# Reshaping a nanobody against a Vibrio LprI family protein

A lysine on one of the target's helices offers a binder both a long hydrocarbon stem to lean on and a charged tip for polar bonds. It borders a largely hydrophobic site on a lysozyme inhibitor LprI family protein from Vibrio. Every structure and outcome here is a prediction, with no laboratory measurement behind it.

Target sequence: MYCASKIYGVVDDVLNDQYKNTVKLLSKEQSKSLKTVQIKWIRNRDDKCAKIIDGSVVLDLSCSTKLTVESIYYLKQIERNPNDFNLLLNEYERGE

Starting nanobody: EVQLVESGGGLVQAGGSLRLSCVASGITISTSVIAWYRQPPGNERDWVATIVRGRFVHADSVKGRFTVSRDNAKNTLYLQMNSLEPEDTATYYCWDLRRNIWGQGTLVTVSS

Modelled complex:
């Protein structure tokens, strides 16, 4: 049964689309800074939400959905207010 | 014009129940990715649930107490909140993730 993975996959697609759209509005330097934070965020999500079930690593659906939706939130804040990039990137990195 | 409008908030005693509504116009809720969020007074914003293609994921803190449902004919999402605790006091919002549209929020106050 694919129910949990299908739900997470849709939210993850929204995140990937949002990341691409946000980067389009940024300078080359801003894009590099965002990429660093995004990679760190992805690693933190995967580490924090990982569970071992029957010898396989899977992501907890509630944990991973929460963190993915919050990432989307911060990226949309940056998209809407790119002139506040430094402030908003700091808020994203802190998880606020 | 695309709008999300929350309603159903109010004052309720601890242990009580409320049902919140999120009415959409200009979009179709059944094909949207919508989240319920809440903002407690003076505290950090808190994710409550996400609805994707008719499937629901709830935050662990509300699982078993809150239930999301949908009425496609009324283009409305519901948040049924049971066994309410003072910690559930917050303004509750619905949010269309792709369109980045928020409702105005509806205040829920849970008294001890």
């Amino acid at each position: 049964m694919y129910c949990a993975s299908k739900i997470y996959g849709v939210v993850d697609d929204v995140l990937n689309d949002q990341y691409k759209n946000t980067v389009k509005l940024l300078s080359k330097e801003q894009s590099k800074s965002l990429k660093t934070v995004q990679i760190k965020w992805i690693r933190n999500r995967d580490d924090k939400c990982a569970k071992i079930i029957d010898g396989s690593v899977v992501l907890d659906l509630s944990c991973s959905t929460k963190l993915t939706v919050e990432s989307i939130y911060y990226l949309k804040q940056i998209e809407r207010n790119p002139n506040d990039f430094n402030l908003l990137l700091n808020e994203y990195e802190r998880g606020e | 014009e695309v709008q999300l409008v929350e309603s159903g908030g109010g004052l309720v005693q601890a242990g009580g129940s409320l049902r919140l509504s999120c009415v959409a116009s200009g979009i179709t809720i059944s094909t949207s990715v919508i989240a319920w969020y809440r903002q407690p007074p003076g505290n950090e914003r808190d994710w409550v649930a996400t609805i994707v293609r008719g499937r629901f994921v709830h935050a662990d803190s509300v699982k078993g107490r809150f239930t999301v449902s949908r009425d496609n004919a009324k283009n409305t999402l519901y948040l049924q909140m049971n066994s309410l605790e003072p910690e559930d006091t917050a303004t509750y919002y619905c949010w269309d993730l792709r369109r980045n549209i928020w409702g105005q929020g509806t205040l829920v106050t849970v008294s001890s």

Numbering runs sequentially along each chain and follows no antibody scheme. The lysine is target Lys76, which meets the nanobody's CDR3 loop. CDR2 lies over target Ile7, Val10 and Leu61, while framework residues cover target Thr65, Lys66, Val69 and Tyr73. Each variant is built from, and compared with, the best design so far, called the working design.

## Variant 1: p.Asn100Met

With p.Asn100Met, the nanobody is far less likely to bind, by the model. The original CDR3 asparagine rests against target Lys76, but the variant yields no reliable complex to inspect. A longer, nonpolar side chain may be a poor match for this charged edge of the site.

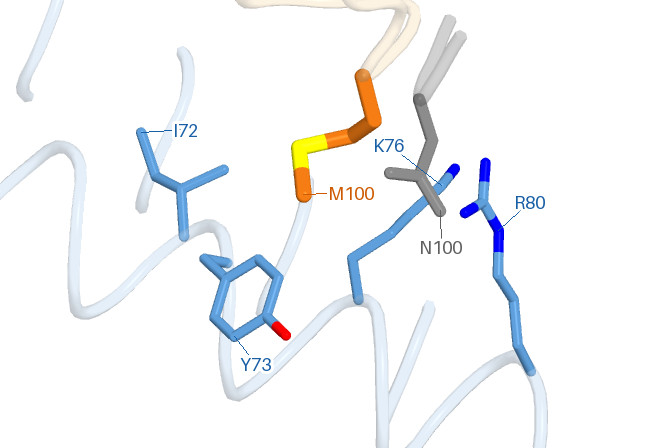
The p.Asn100Met replacement, with the old side chain in gray, the new one in orange, and target Ile72, Tyr73, Lys76 and Arg80 in blue. Here and below, any dashes link polar atoms that lie close in one sampled model; a bond that most other predictions lack is treated as absent in the text.

## Variant 2: p.Leu97Ile + p.Asn100Asp

The CDR3 pair p.Leu97Ile + p.Asn100Asp is predicted to boost binding. Binder Ile97 keeps leucine's contact with target Val69 and its backbone hydrogen bond to Lys76, and also reaches Ile72. Binder Asp100 stays against target Lys76 and adds a salt bridge to Arg80, although binder Arg98 loses its bridge to target Asp17.

Aspartate is about the size of asparagine, and its negative charge plausibly suits these basic neighbors, but this variant cannot separate the two replacements. Both enter the working design.

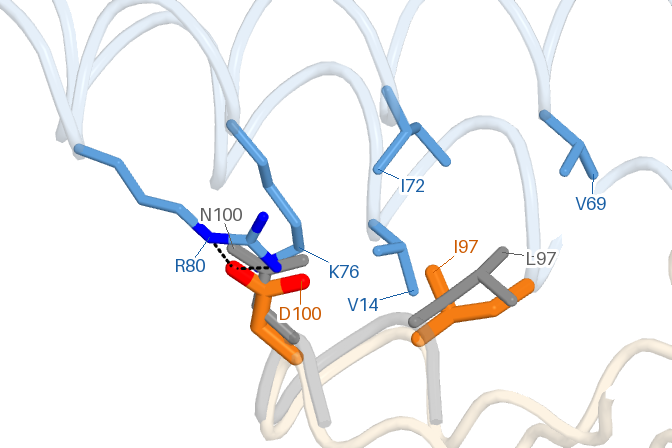
The p.Leu97Ile + p.Asn100Asp replacements beside target Val69, Ile72, Lys76 and Arg80.

## Variant 3: p.Arg55Lys + p.Phe56Leu

In CDR2, p.Arg55Lys + p.Phe56Leu ranks far lower than the working design. Lysine touches target Ile7 as arginine did, while leucine loses phenylalanine's glancing contact with it. Binder Arg98 even regains its salt bridge to target Asp17. These small changes do not explain so large a drop.

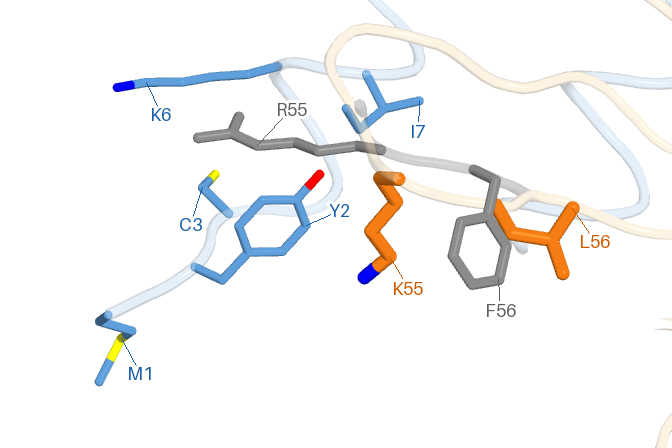
The p.Arg55Lys + p.Phe56Leu replacements near target Tyr2, Lys6 and Ile7.

## Variant 4: p.Ala59Asn + p.Asp100Tyr

The combination p.Ala59Asn + p.Asp100Tyr greatly underperforms in silico, and its placement on the target is uncertain. Beforehand, CDR2 Ala59 only grazes target Ser62, whereas binder Asp100 pairs with target Arg80. Trading that charge for a bulky ring is the likelier cause, though the replacement at 59 could contribute.

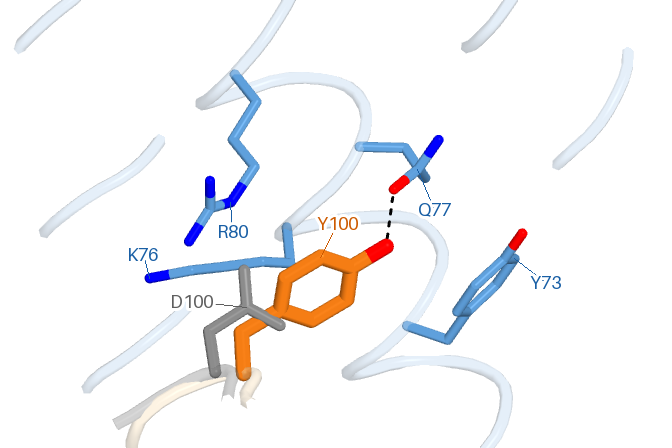
The p.Asp100Tyr replacement with target Tyr73, Lys76, Gln77 and Arg80.

## Variant 5: p.Val52Ser + p.Val57Ile

Carrying p.Val52Ser + p.Val57Ile in CDR2, the nanobody ranks about level with the working design. Serine keeps valine's contact with target Ile7 but gives up Val10. The larger isoleucine adds target Ala4 and Thr65 to Ile7, Leu61 and Ser62. Nearby, binder Thr50 and Arg55 pick up target Ile7 and Lys6, respectively. Wider contact brings no net predicted gain, and neither replacement is kept.

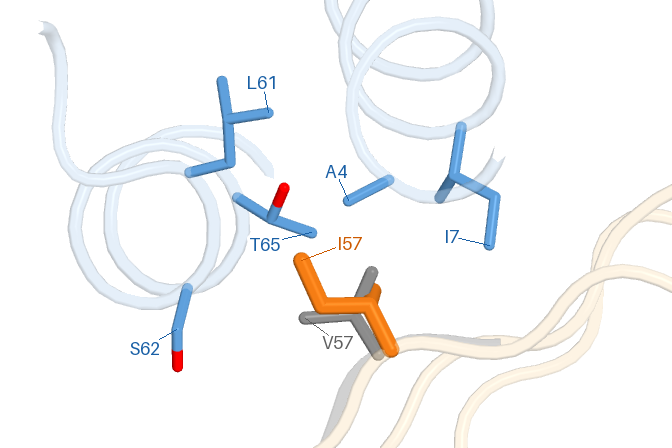
The p.Val57Ile replacement among target Ala4, Ile7, Leu61, Ser62 and Thr65.

## Variant 6: p.Ile97Val + p.Arg98Tyr

The CDR3 variant p.Ile97Val + p.Arg98Tyr is far inferior by the score. The shorter valine still meets target Ile72 but no longer Val69, and tyrosine lies against target Val14 as arginine did. Both backbone hydrogen bonds to target Lys76 survive, and binder Val52 gains target Val11. Reduced bulk at 97 or the lost charge at 98 could be responsible.

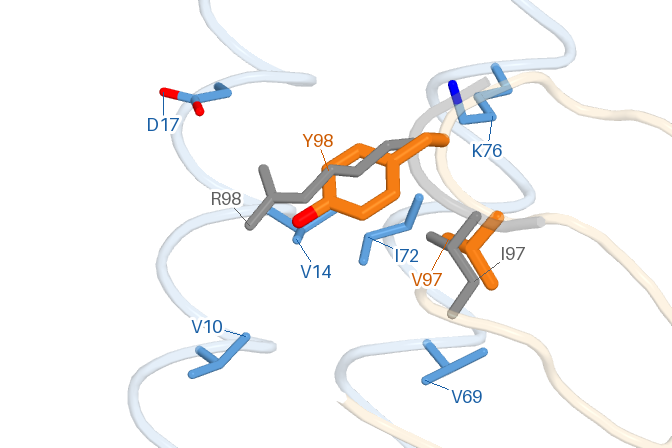
The p.Ile97Val + p.Arg98Tyr replacements facing target Val14, Asp17, Val69, Ile72 and Lys76.

## Variant 7: p.Arg53Leu + p.Arg98His

Together, p.Arg53Leu + p.Arg98His are predicted to diminish binding sharply. In the working design, CDR2 Arg53 only brushes target Val10, while CDR3 Arg98 leans on target Val14 and bonds to Lys76 through its backbone. No dependable arrangement emerges for the variant. Another poor result without Arg98 hints that it matters, but again a second replacement clouds the reading.

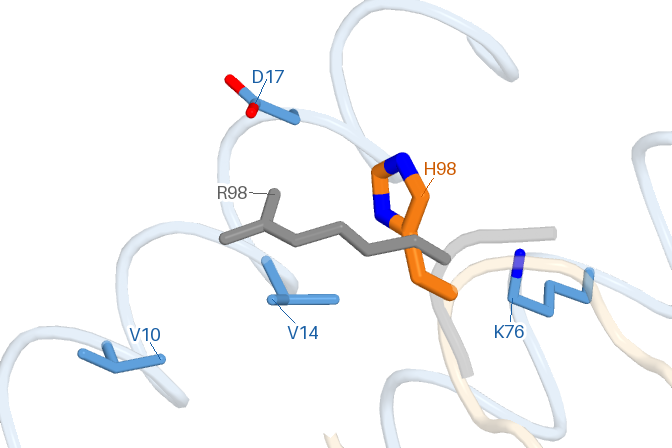
The p.Arg98His replacement near target Val10, Val14, Asp17 and Lys76.

## Variant 8: p.Val57Thr

On its own, p.Val57Thr ranks far lower. The CDR2 valine sits against target Ile7, Leu61 and Ser62; threonine keeps Leu61 and gains Thr65 but loses the others. The side chains have nearly the same shape, with a hydroxyl standing in for a methyl, so the result suggests that this hydrophobic patch tolerates a polar group poorly.

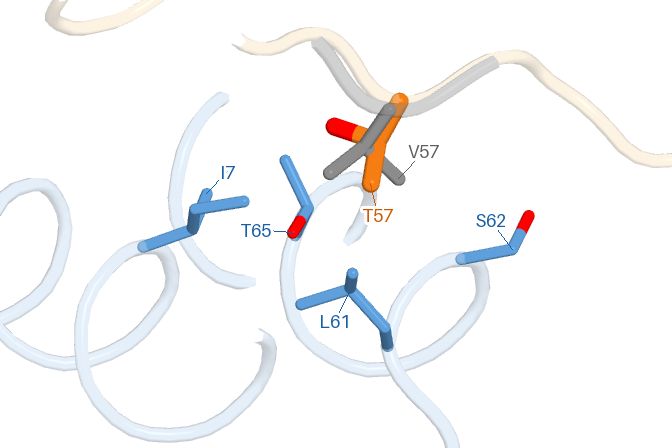
The p.Val57Thr replacement with target Ile7, Leu61, Ser62 and Thr65.

## Variant 9: p.Arg53Asn + p.Val57Trp

Introducing p.Arg53Asn + p.Val57Trp makes binding much less likely, by the model. The nanobody shifts on the target, and its residue 57 leaves target Ile7, Leu61 and Ser62 for Val10 and Val14. Binder residue 53, formerly skimming target Val10, now hydrogen bonds to Gln18 and Lys76. Binder Val52 loses target Ile7, and binder Asp60 moves away from the target's own Asp60. Tryptophan may simply be too large for the space that valine fills.

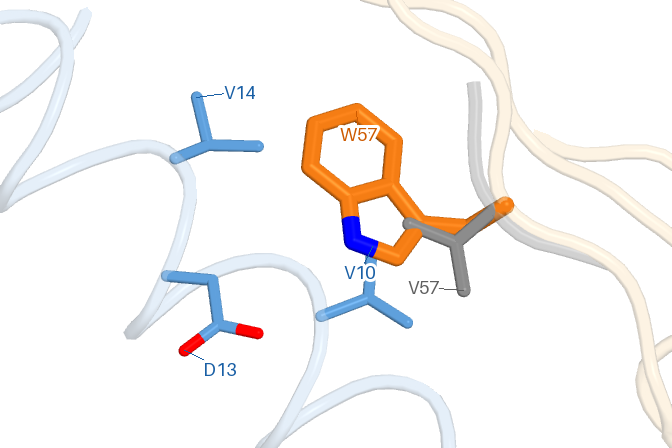
The p.Val57Trp replacement with target Val10, Asp13 and Val14, the old binder overlaid on the new pose.

## Variant 10: p.Thr50Glu + p.Ile97Val

With p.Thr50Glu + p.Ile97Val, the design underperforms badly in silico and has no trustworthy docked position. CDR2 Thr50 originally sits at the fringe of target Val11, Thr65 and Val69, while binder Ile97 meets target Val69 and Ile72. Glutamate might force a charge into mostly nonpolar surroundings, but Val97 also appears in variant 6, so neither can be singled out.

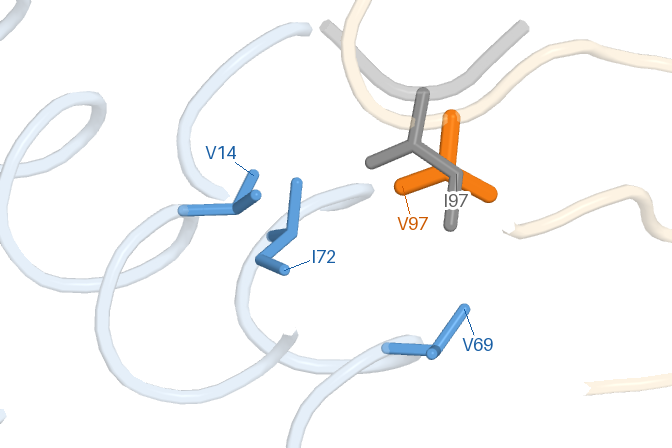
The p.Ile97Val replacement beside target Val14, Val69 and Ile72.

## Variant 11: p.Val33Ala + p.Arg55Lys

The pair p.Val33Ala + p.Arg55Lys is inferior by the score. CDR1 residue 33 trades a faint contact with target Val10 for one with Val14, and CDR2 residue 55 moves from target Ile7 to Val10. Binder Arg53 and Arg98 gain salt bridges to target Asp13 and Asp17, but binder Val52, Val57 and Ile97 lose target Ile7, Ser62 and Val69, respectively. The new charge pairs apparently do not repay the lost packing.

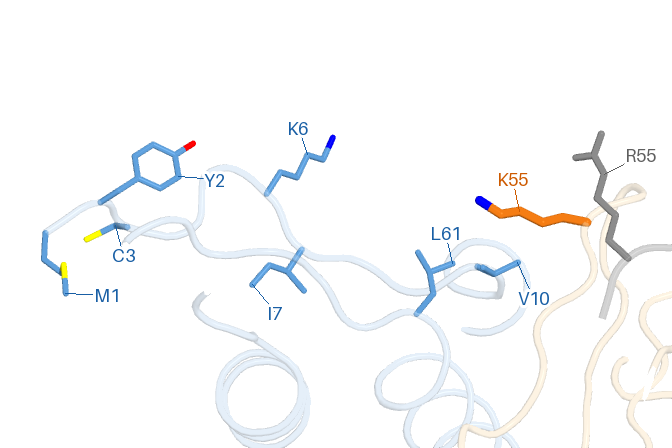
The p.Arg55Lys replacement near target Lys6, Ile7, Val10 and Leu61.

## Variant 12: p.Asp100Lys

Reversing a CDR3 charge with p.Asp100Lys is predicted to diminish binding greatly. Aspartate lies against target Lys76 and pairs with Arg80, whereas the lysine variant cannot be placed with confidence. Repulsion from those basic residues is a reasonable inference. Length may matter too, since uncharged methionine also fares poorly here.

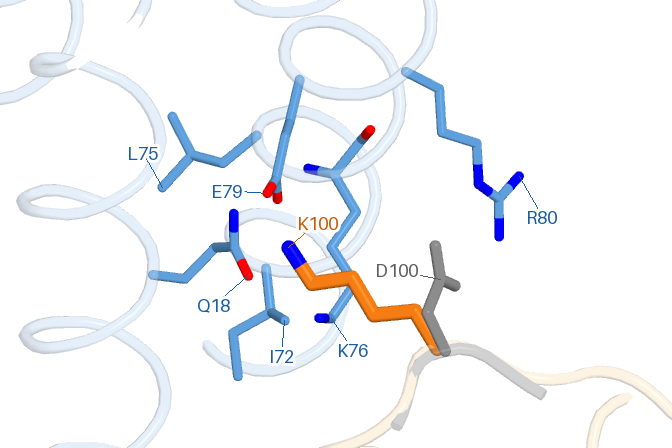
The p.Asp100Lys variant laid onto the earlier design's pose, with target Lys76, Glu79 and Arg80.

## Variant 13: p.Val52Asp

The CDR2 replacement p.Val52Asp outperforms the working design in silico. Aspartate retains target Ile7 and releases Val10, while across the interface binder Asp100 gains packing against target Arg80.

The local contacts do not explain why a charge should help beside hydrophobic residues. A subtle settling of the nanobody toward target Arg80 is one possibility. Because the replacement is made alone, the gain belongs to it, and Asp52 joins Ile97 and Asp100 in the working design.

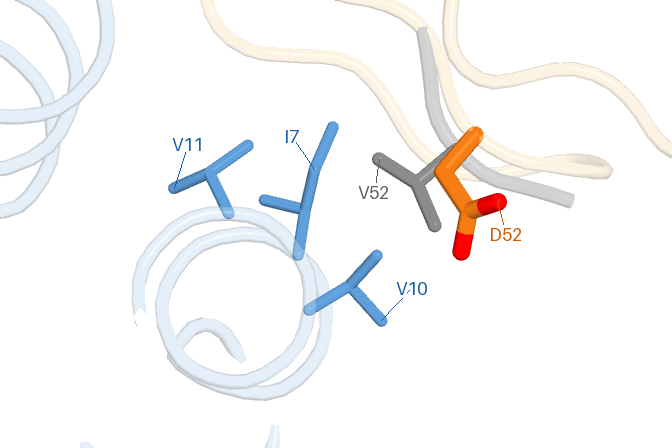
The p.Val52Asp replacement next to target Ile7, Val10 and Val11.

## Variant 14: p.Ile97Leu

The reversion p.Ile97Leu leaves predicted binding essentially unchanged. Leucine preserves the backbone hydrogen bond to target Lys76 but loses isoleucine's contacts with Val69 and Ile72, while binder Arg98 recovers its bridge to target Asp17. The tie suggests that Asp100 supplies most of the gain in variant 2, although the background now differs at 52. The working design keeps Ile97.

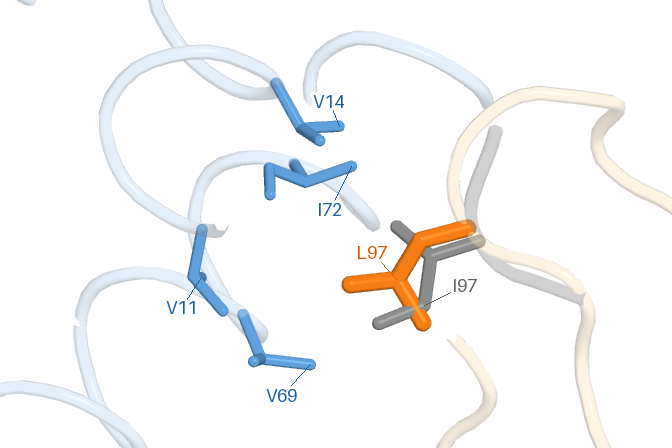
The p.Ile97Leu replacement among target Val11, Val14, Val69 and Ile72.

## Variant 15: p.Asp52Val + p.Val57Ile

In CDR2, p.Asp52Val + p.Val57Ile ranks lower. The restored valine touches target Val10 again as well as Ile7, and isoleucine holds target Ile7, Leu61 and Thr65 but loses Ser62. The decline is consistent with undoing variant 13, so it says little about isoleucine's own effect.

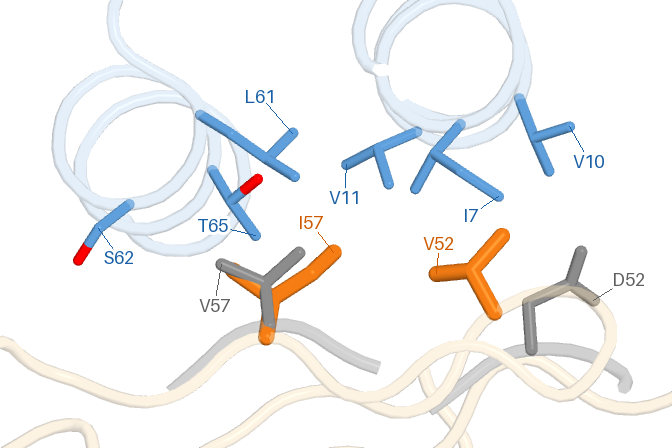
The p.Asp52Val + p.Val57Ile replacements with target Ile7, Val10, Leu61, Ser62 and Thr65.

## Variant 16: p.Ile51Asp + p.Asp100Gly

A nanobody bearing p.Ile51Asp + p.Asp100Gly is far inferior by the score. Glycine retains the backbone hydrogen bond to target Arg80 but loses aspartate's salt bridge and its packing against Lys76 and Arg80. Binder Val57 also loses target Ser62. CDR2 residue 51 makes no lasting target contact in either form, but it usually faces a nanobody's core, where a charge could disturb the fold. Either replacement could account for the drop.

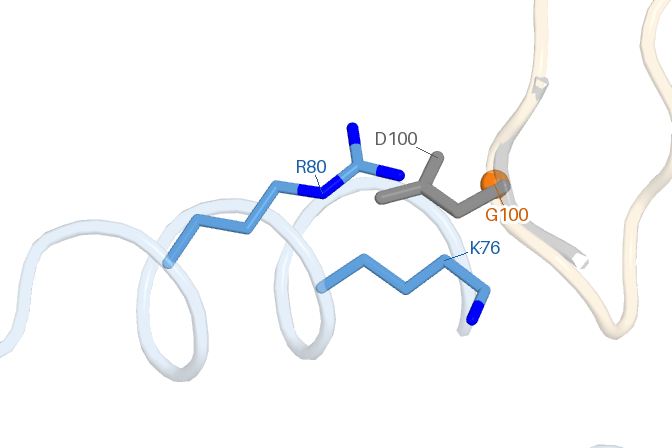
The p.Asp100Gly replacement beside target Lys76 and Arg80.

## The resulting design

The best design is variant 13, which carries p.Val52Asp + p.Leu97Ile + p.Asn100Asp. It ranks far higher than the starting nanobody, and its interface is predicted with confidence.

Final sequence: EVQLVESGGGLVQAGGSLRLSCVASGITISTSVIAWYRQPPGNERDWVATIDRGRFVHADSVKGRFTVSRDNAKNTLYLQMNSLEPEDTATYYCWDIRRDIWGQGTLVTVSS

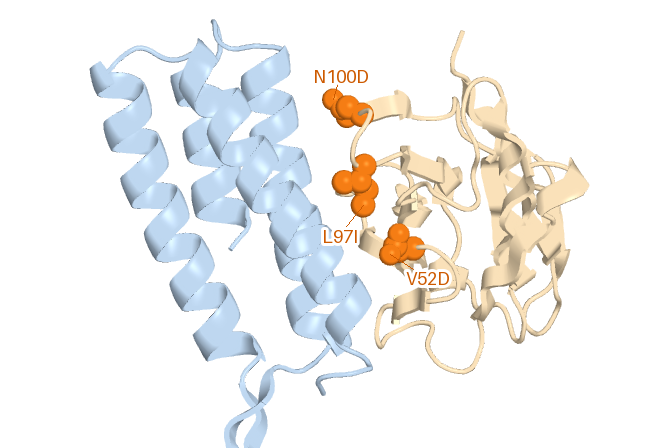
The whole final complex, with the target in pale blue, the binder in pale orange and the side chains that differ from the start as orange spheres.

## What this target wants from a binder

The predictions favor a hydrophobic center with an acidic partner for the target's basic edge. Binder Tyr37, Arg45, Trp47, Trp95 and Trp102 cover the target helix from Thr65 to Lys76, and binder His58 and Asp60 hydrogen bond to target Ser62. None of these is varied, so their importance is inferred from contacts alone.

At binder position 100, the model prefers a short acidic side chain facing target Lys76 and Arg80. At 57 it favors a compact hydrophobic one, such as valine, against target Ile7 and Leu61. Binder position 97 accepts isoleucine or leucine, and at 52 aspartate ranks above valine for reasons that remain unclear. Keeping the binder's arginines at 55 and 98 is prudent, although they are only ever replaced alongside other residues.

The predictions argue against methionine or lysine at 100 and threonine at 57. Paired replacements also cast doubt on tyrosine or glycine at 100, tryptophan at 57 and valine at 97. An added contact is not enough to recommend a design: the salt bridge from binder Arg98 to target Asp17 returns in several variants, and none of them is predicted to bind better.